Q: What are the two molecules, and how does the starting design sit?

A: The target is a bacterial YdhG-like domain-containing protein, possibly just one domain of it: MTSSPLPDIVVPAYDKYPAAIREKLLNLREMILDTAASIPAVGPIEEALKWGQPSFLTAKSKSGTTIRIDQVRENQGQYALYVHCQTNLLDQFRELYPTEFTYSGNRAILFNEKDNLATHALQHCISLALTYHLKKKQL

The starting binder is a nanobody of 115 residues: QVQLVESGGALVQPGGSLRLSCAASGFTGFILIDRWYRQAPGKEREWVAGMLNVIDETSYEDSVKGRFTISRDDARNTVYLQMNSLKPEDTAVYYCNVKSFREYWGQGTQVTVSS

In silico complex, binder last:
């Protein structure tokens, strides 16, 4: 059961997506929220729109960097998860999962609505973004 | 089907050591959190130790700090609990708990610390 209600501020963005894409983006949303809930140091997630895109912020904890999701309007059936371009996250994702995802530049993982998600790999990538500022040097 | 199988529970004298194992089968991919819980007779299940694998951070319940160590062997998909300086109050059924996309529990292994 999808149990996390959409905040009013993001509803208009989701309402404008084609139905199939909306369903996929809502699945991504639930995965991001569930991953955050599994990590106490992440704390509550603030959902907002950034450039019209549903965005997920660690505003209270400041544990991670912002995740954004959106459709890719240039390619029907394509959607994406975005991270901040000034992080090294996509380099990390490519090293960990060179064949599981299609990447674009230094900020995007690209998905096709017809493909199955590599769910465990994606959860790992989300957890890296949500904890981006928590990693400590090990002695 | 994902299964978690604990092993290593035994009867041991106070001051002894045991190493518990929790092998995951039917599972592939990244494990976000490994945890150990225990439940003594007549008590609620309590958290003992945890490992947040994304940042390699371990944590322990106060009464086991310095005596217990959680660790993971990724090649064998197995998490361990090394228990040293065991005390009678450590007597319990020990459960492993794994969080990935979903949360999984083992069936438990009995540890008894008695003369």
């Amino acid at each position: 059961m999808t149990s996390s209600p959409l905040p009013d501020i993001v509803v208009p963005a989701y309402d404008k997506y084609p139905a199939a894409i909306r369903e996929k983006l809502l699945n991504l949303r639930e995965m991001i929220l569930d991953t955050a809930a599994s990590i106490p140091a992440v704390g509550p997630i603030e959902e907002a729109l950034k450039w019209g895109q549903p965005s997920f912020l660690t505003a209270k904890s400041k544990s991670g960097t912002t995740i954004r999701i959106d459709q890719v309007r240039e390619n029907q059936g394509q959607y994406a998860l975005y991270v901040h371009c000034q992080t090294n996250l996509l380099d990390q994702f490519r090293e960990l999962y060179p064949t599981e995802f299609t990447y674009s530049g230094n900020r995007a993982i690209l998905f096709n609505e017809k493909d199955n998600l590599a769910t465990h790999a994606l959860q790992h990538c989300i957890s890296l973004a949500l904890t981006y500022h928590l990693k400590k040097k090990q002695l | 089907q994902v299964q978690l199988v604990e092993s290593g529970g035994a009867l041991v004298q106070p001051g002894g050591s045991l190493r518990l194992s929790c092998a995951a089968s039917g599972f592939t991919g990244f494990i976000l959190i490994d945890r150990w819980y225990r439940q003594a007779p007549g008590k609620e299940r309590e958290w003992v130790a945890g490992m947040l694998n994304v940042i390699d951070e371990t944590s322990y319940e106060d009464s086991v700090k310095g005596r217990f160590t959680i660790s993971r062997d990724d090649a064998r998909n197995t998490v361990y609990l090394q228990m040293n300086s065991l005390k009678p109050e450590d007597t319990a059924v020990y459960y492993c708990n794994v969080k990935s996309f979903r949360e999984y529990w083992g069936q438990g292994t009995q540890v008894t610390v008695s003369s």

Numbering runs sequentially along each chain, without an antibody numbering scheme. All structures and binding effects here are computed predictions, not experimental measurements.

The three binding loops lie across a largely helical surface. In CDR1, Phe27 and Phe30 rest against the target's His120 and His124, while Leu32 and Ile33 meet its Ile39 and Ser38. In CDR2, Leu52 also touches target Ile39, Val54 covers target Ser127 and Leu128, and Ile55 reaches target Leu134 and Lys135. In CDR3, Lys99 forms a salt bridge with target Asp34 and leans on Ser38. The binder's Ser100 and Phe101 make backbone hydrogen bonds to target Gln123, and Phe101 also contacts target Thr119.

Every substitution is in the binder. Each variant is compared with the reference, the best design so far, which is initially this one.

Q: What are phenylalanine 27 to glutamine and lysine 99 to tryptophan, together, likely to do to binding?

A: Likely diminish it. The variant cannot be placed reliably on the target. Glutamine removes the aromatic ring that lay against target His120, and tryptophan is bulky and has no charge to pair with target Asp34. Either could be responsible.

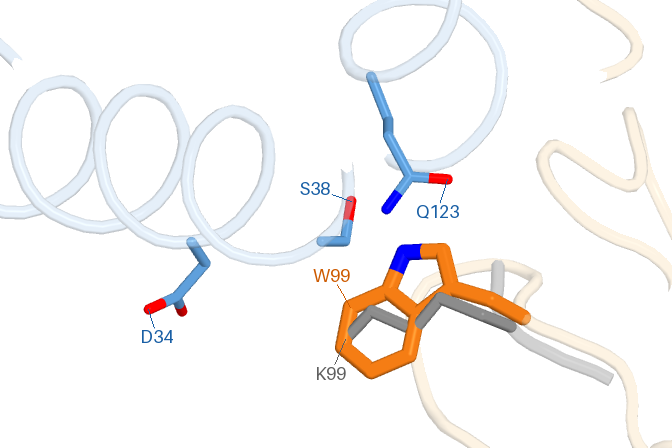
Lysine 99 to tryptophan near target Asp34, Ser38 and Gln123, with the old side chain gray, the new one orange and the target's residues blue. Dashes in these pictures mark polar contacts in a single prediction; the text follows the consensus of the predictions, so the two can differ.

Q: If we make isoleucine 33 to leucine and aspartate 56 to proline, do we lose affinity?

A: No, predicted affinity is about the same, so the reference stays. Leucine, an isomer of isoleucine, keeps the contact with target Ser38, and neither residue at position 56 engages the target consistently. The binder's Leu32 gains a contact with target Gln123, while its Ile55 loses one with target Lys135.

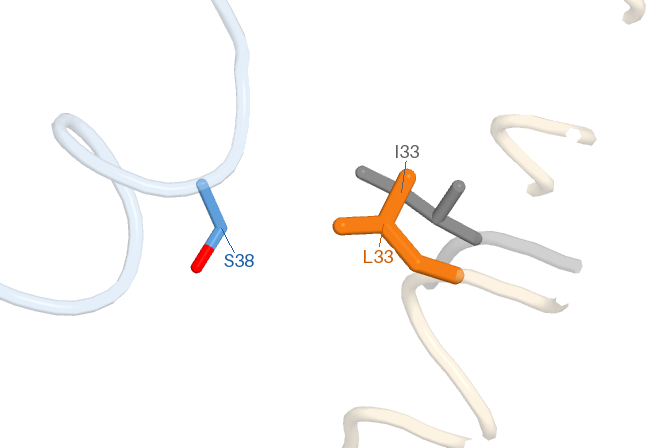
Isoleucine 33 to leucine beside target Ser38.

Q: Does phenylalanine 30 to leucine, with serine 100 to arginine, strengthen or weaken the complex?

A: It is predicted to weaken it greatly, and the binding position becomes uncertain. Leucine lacks the flat face that Phe30 offered target His124. Arginine puts a long, charged side chain where the backbone bonded to target Gln123. Their effects cannot be separated.

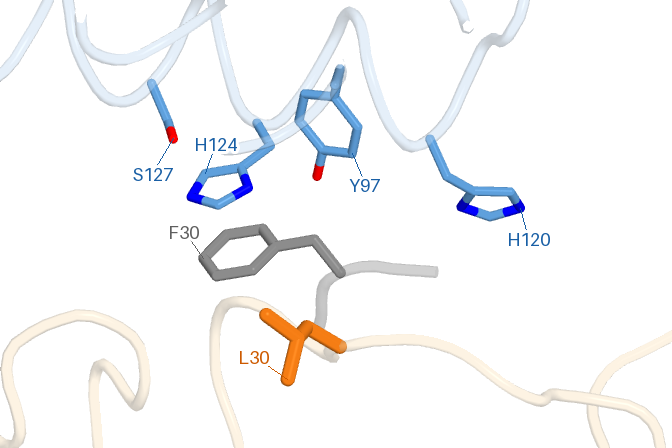
Phenylalanine 30 to leucine, with the variant laid onto the earlier design's pose, near target Tyr97, His120, His124 and Ser127.

Q: What's arginine 35 to asparagine likely to do to binding?

A: Likely nothing, and it is not kept. Arg35 only grazes target Ser38, and the shorter asparagine has no lasting contact. The binder's Lys99 also loses its hold on target Asp34 and Ser38, which suggests that its salt bridge is dispensable in this setting.

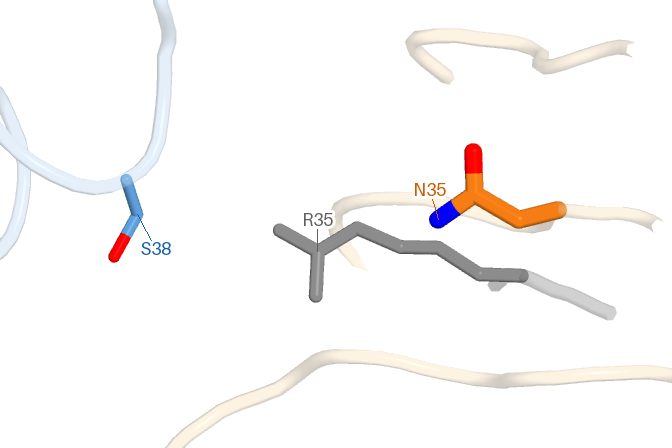
Arginine 35 to asparagine near target Ser38.

Q: If we make leucine 52 to tyrosine, do we lose affinity?

A: Yes, predicted affinity falls sharply. Leu52 makes a nonpolar contact with target Ile39, whereas with tyrosine no dependable arrangement of the complex emerges. The rigid ring and its hydroxyl are probably too much for that space.

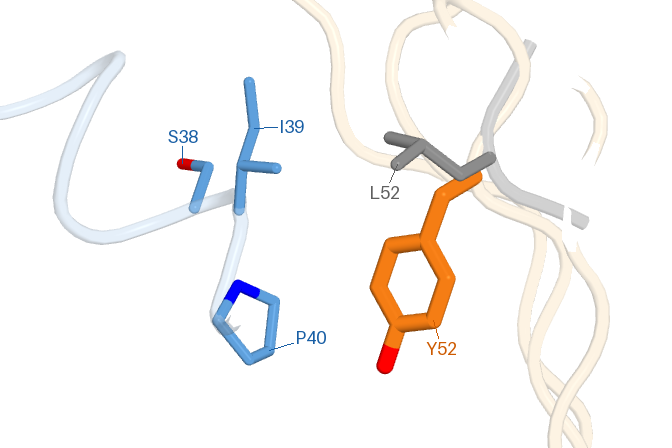
Leucine 52 to tyrosine next to target Ser38, Ile39 and Pro40.

Q: Does serine 100 to isoleucine strengthen or weaken the complex?

A: It strengthens it in the predictions, and this variant becomes the reference. The hydrogen bond to target Gln123 comes from the backbone and survives the swap. The larger, nonpolar side chain now also lies against target His120, plausibly covering ring surface that serine left unused.

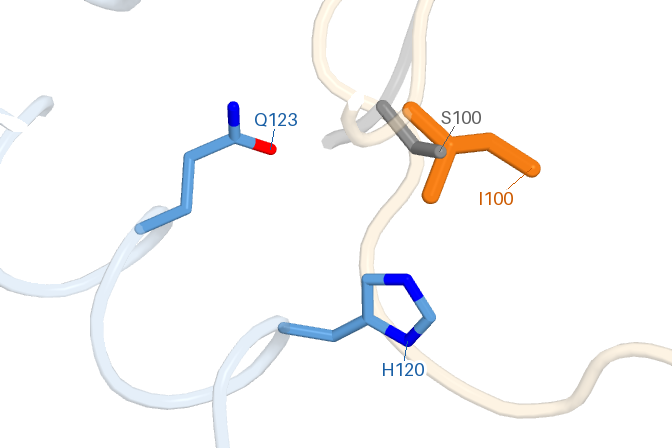
Serine 100 to isoleucine with target His120 and Gln123.

Q: What's phenylalanine 101 to valine likely to do to binding?

A: Likely diminish it a great deal. In the reference, Phe101 spans target Met31 and Thr119; with valine, the model cannot settle where the binder sits. This design seems to depend on the reach of the ring.

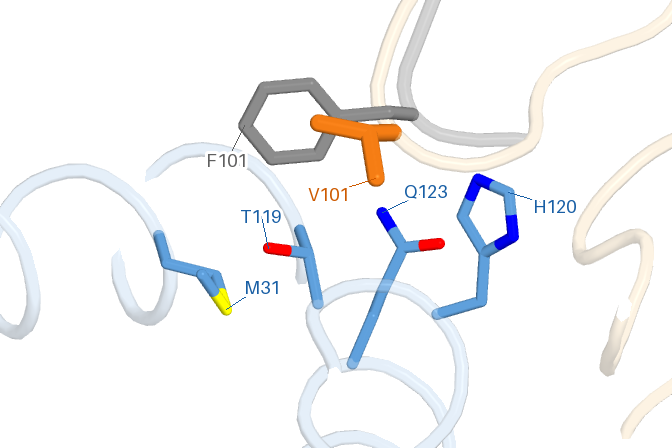
Phenylalanine 101 to valine near target Met31, Thr119, His120 and Gln123.

Q: If we make phenylalanine 30 to tyrosine, do we lose affinity?

A: Yes, affinity is expected to fall. Phe30 rests on target His124, but the tyrosine variant has no trustworthy placement. The only addition is a hydroxyl, which may be hard to accommodate or to satisfy with a hydrogen bond here.

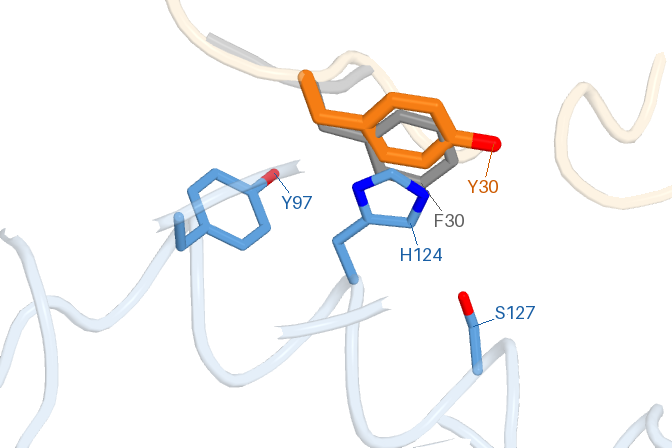
Phenylalanine 30 to tyrosine among target Tyr97, His124 and Ser127.

Q: Does isoleucine 55 to histidine strengthen or weaken the complex?

A: The prediction is a much weaker complex, with its geometry in doubt. Ile55 lies against target Leu134 and Lys135, in the loop following a helix. A polar ring is probably a poor partner for leucine and for the hydrocarbon stem of lysine.

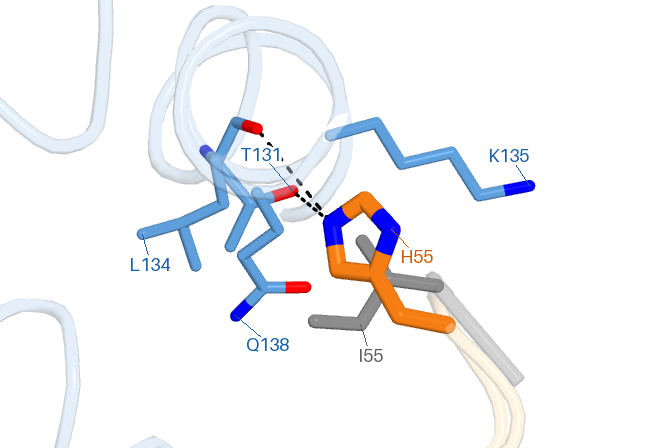
Isoleucine 55 to histidine near target Thr131, Leu134 and Lys135.

Q: What's phenylalanine 30 to threonine likely to do to binding?

A: Likely diminish it severely. The ring that met target His124 is gone, and the binder's position is unresolved. Threonine is small and partly polar, so it presumably cannot cover the same surface.

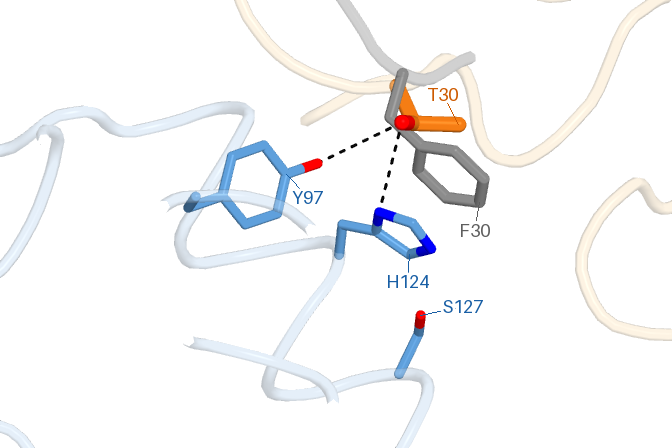
Phenylalanine 30 to threonine among target Tyr97, His124 and Ser127.

Q: If we make glutamate 57 to leucine, do we lose affinity?

A: Yes, computed affinity drops. Neither side chain keeps a regular contact with the target. The salt bridge from binder Lys99 to target Asp34 disappears, but it also disappeared with arginine 35 to asparagine at no apparent cost, so the contacts leave this result unexplained.

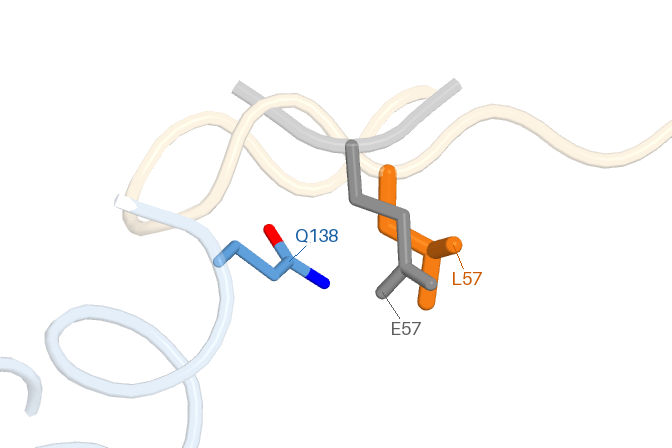
Glutamate 57 to leucine, with target Gln138 shown.

Q: Does isoleucine 33 to asparagine, with leucine 52 to valine, strengthen or weaken the complex?

A: It is predicted to strengthen it greatly, and both substitutions join Ile100 in the reference. Where Ile33 simply touched target Ser38, asparagine's amide forms a hydrogen bond to that residue's backbone. Val52 keeps the contact with target Ile39 using less bulk. The binder's Leu32 now reaches target Ser38, and its Ile55 reaches target Thr131. The loops may be seating more closely, though neither substitution can be credited alone.

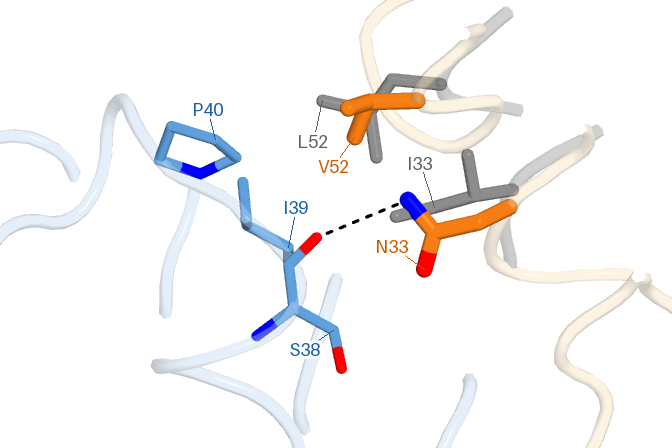
Leucine 52 to valine and isoleucine 33 to asparagine beside target Ser38, Ile39 and Pro40.

Q: On this reference, what's phenylalanine 30 to tyrosine likely to do to binding?

A: Likely diminish it. Phe30 here both contacts target His124 and makes a backbone hydrogen bond to target His120. Tyrosine keeps the first but loses the second. Making room for the hydroxyl may nudge the loop, which would fit the earlier tyrosine result.

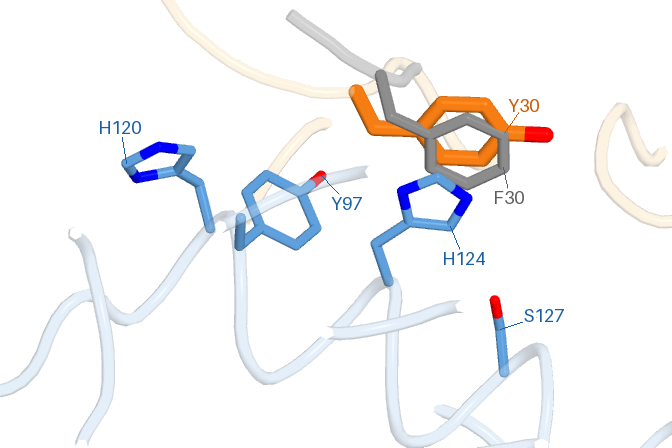
Phenylalanine 30 to tyrosine near target Tyr97, His120, His124 and Ser127.

Q: If we make leucine 32 to proline and asparagine 33 to arginine, do we lose affinity?

A: Yes, the modelled loss is large, and no clear binding mode remains. Leu32 nestles among target Ser38, Ile39 and Gln123, and Asn33 bonds to the Ser38 backbone. Proline is shorter and constrains the loop, while arginine may be too long to reproduce that bond. Either or both could be the cause.

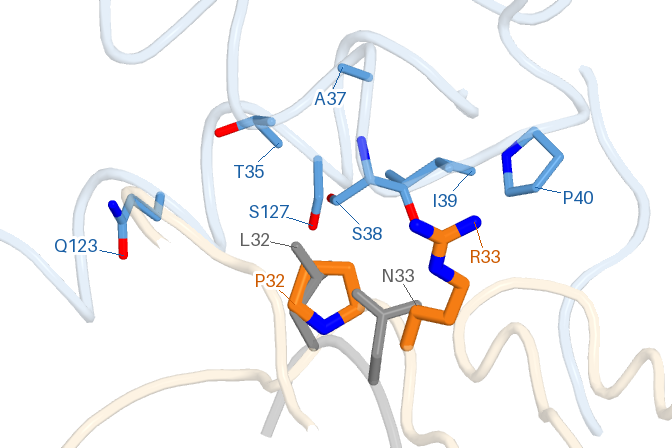
Leucine 32 to proline and asparagine 33 to arginine near target Thr35, Ser38, Ile39 and Gln123.

Q: With the current reference, does phenylalanine 101 to valine strengthen or weaken the complex?

A: It is predicted to strengthen it, and Val101 is carried forward. Valine gives up target Met31, keeps Thr119 and adds His120. The same substitution was strongly unfavorable before Asn33 and Val52 arrived. Perhaps that pair anchors the binder well enough for it to do without the ring and benefit from a compact side chain.

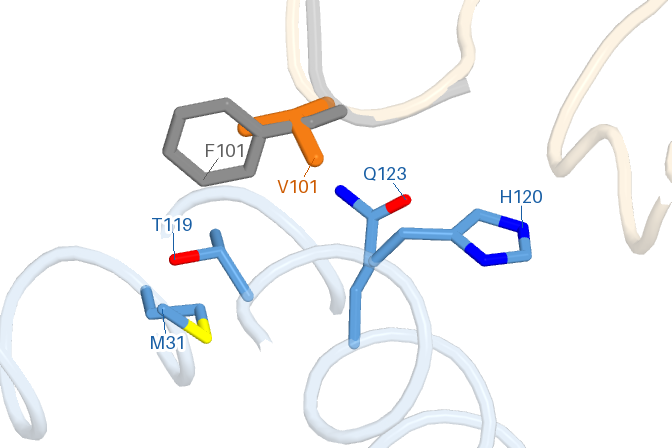
Phenylalanine 101 to valine near target Met31, Thr119, His120 and Gln123.

Q: What are asparagine 53 to arginine and lysine 99 to serine likely to do to binding?

A: Likely diminish it sharply, leaving the docking uncertain. Serine cannot replace the salt bridge from Lys99 to target Asp34. Asn53 has no persistent target contact, but arginine adds bulk and charge between the binder's Val52 and Val54, which do. The loss cannot be assigned to one change.

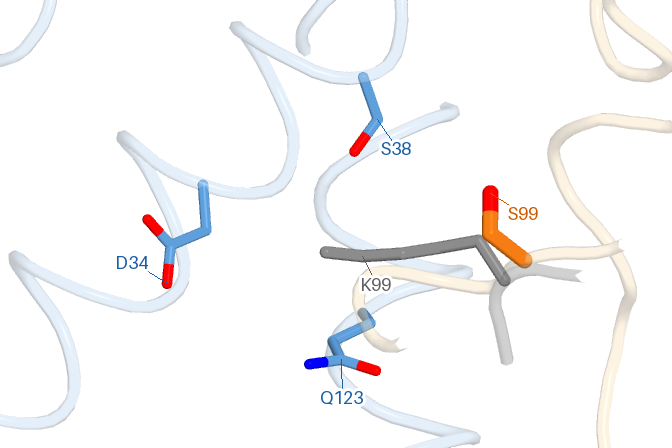
Lysine 99 to serine near target Asp34, Ser38 and Gln123.

Q: Which design comes out best overall?

A: The one combining isoleucine 33 to asparagine, leucine 52 to valine, serine 100 to isoleucine and phenylalanine 101 to valine. It is predicted to bind far better than the start, with a confidently modelled interface.

Its sequence is: QVQLVESGGALVQPGGSLRLSCAASGFTGFILNDRWYRQAPGKEREWVAGMVNVIDETSYEDSVKGRFTISRDDARNTVYLQMNSLKPEDTAVYYCNVKIVREYWGQGTQVTVSS

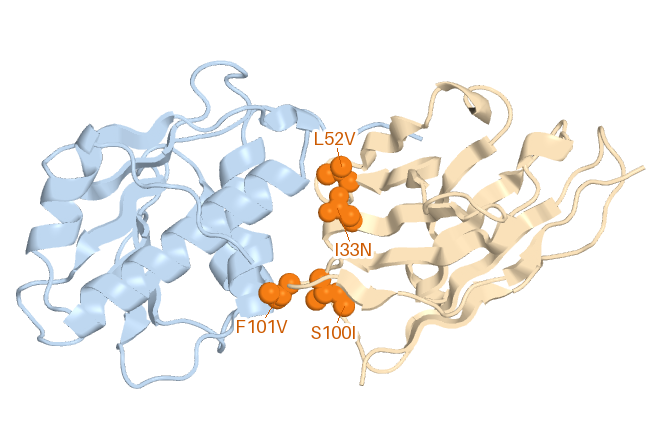
The whole final complex, with the target pale blue, the binder pale orange and the side chains that differ from the start as orange spheres.

Q: What does this target want from a binder?

A: The predictions favor nonpolar cover along the helix carrying the target's Thr119, His120 and His124. The binder supplies it with Phe27, Phe30, Ile100 and Val101, backed by backbone hydrogen bonds from Phe30 to target His120 and from Ile100 to target Gln123. Position 30 does best as phenylalanine, and valine at 101 helps only in the design that has Asn33 and Val52.

Around target Ser38 and Ile39, they favor Leu32, a short hydrogen-bonding side chain at 33 and a compact aliphatic one at 52, the last two supported only as a pair. The binder's Val54 and Ile55 continue the nonpolar cover over target Ser127, Leu128, Thr131 and Leu134, and Ile55 bonds backbone to backbone with target Lys137. Salt bridges join binder Asp56 to target Lys136 and binder Lys99 to target Asp34, though neither is shown to be essential.

The predictions argue against tyrosine or threonine at 30, tyrosine at 52, histidine at 55, leucine at 57 and, less certainly because they come only in pairs, the changes tried at 27, 32, 53 and 99 and arginine at 33 or 100.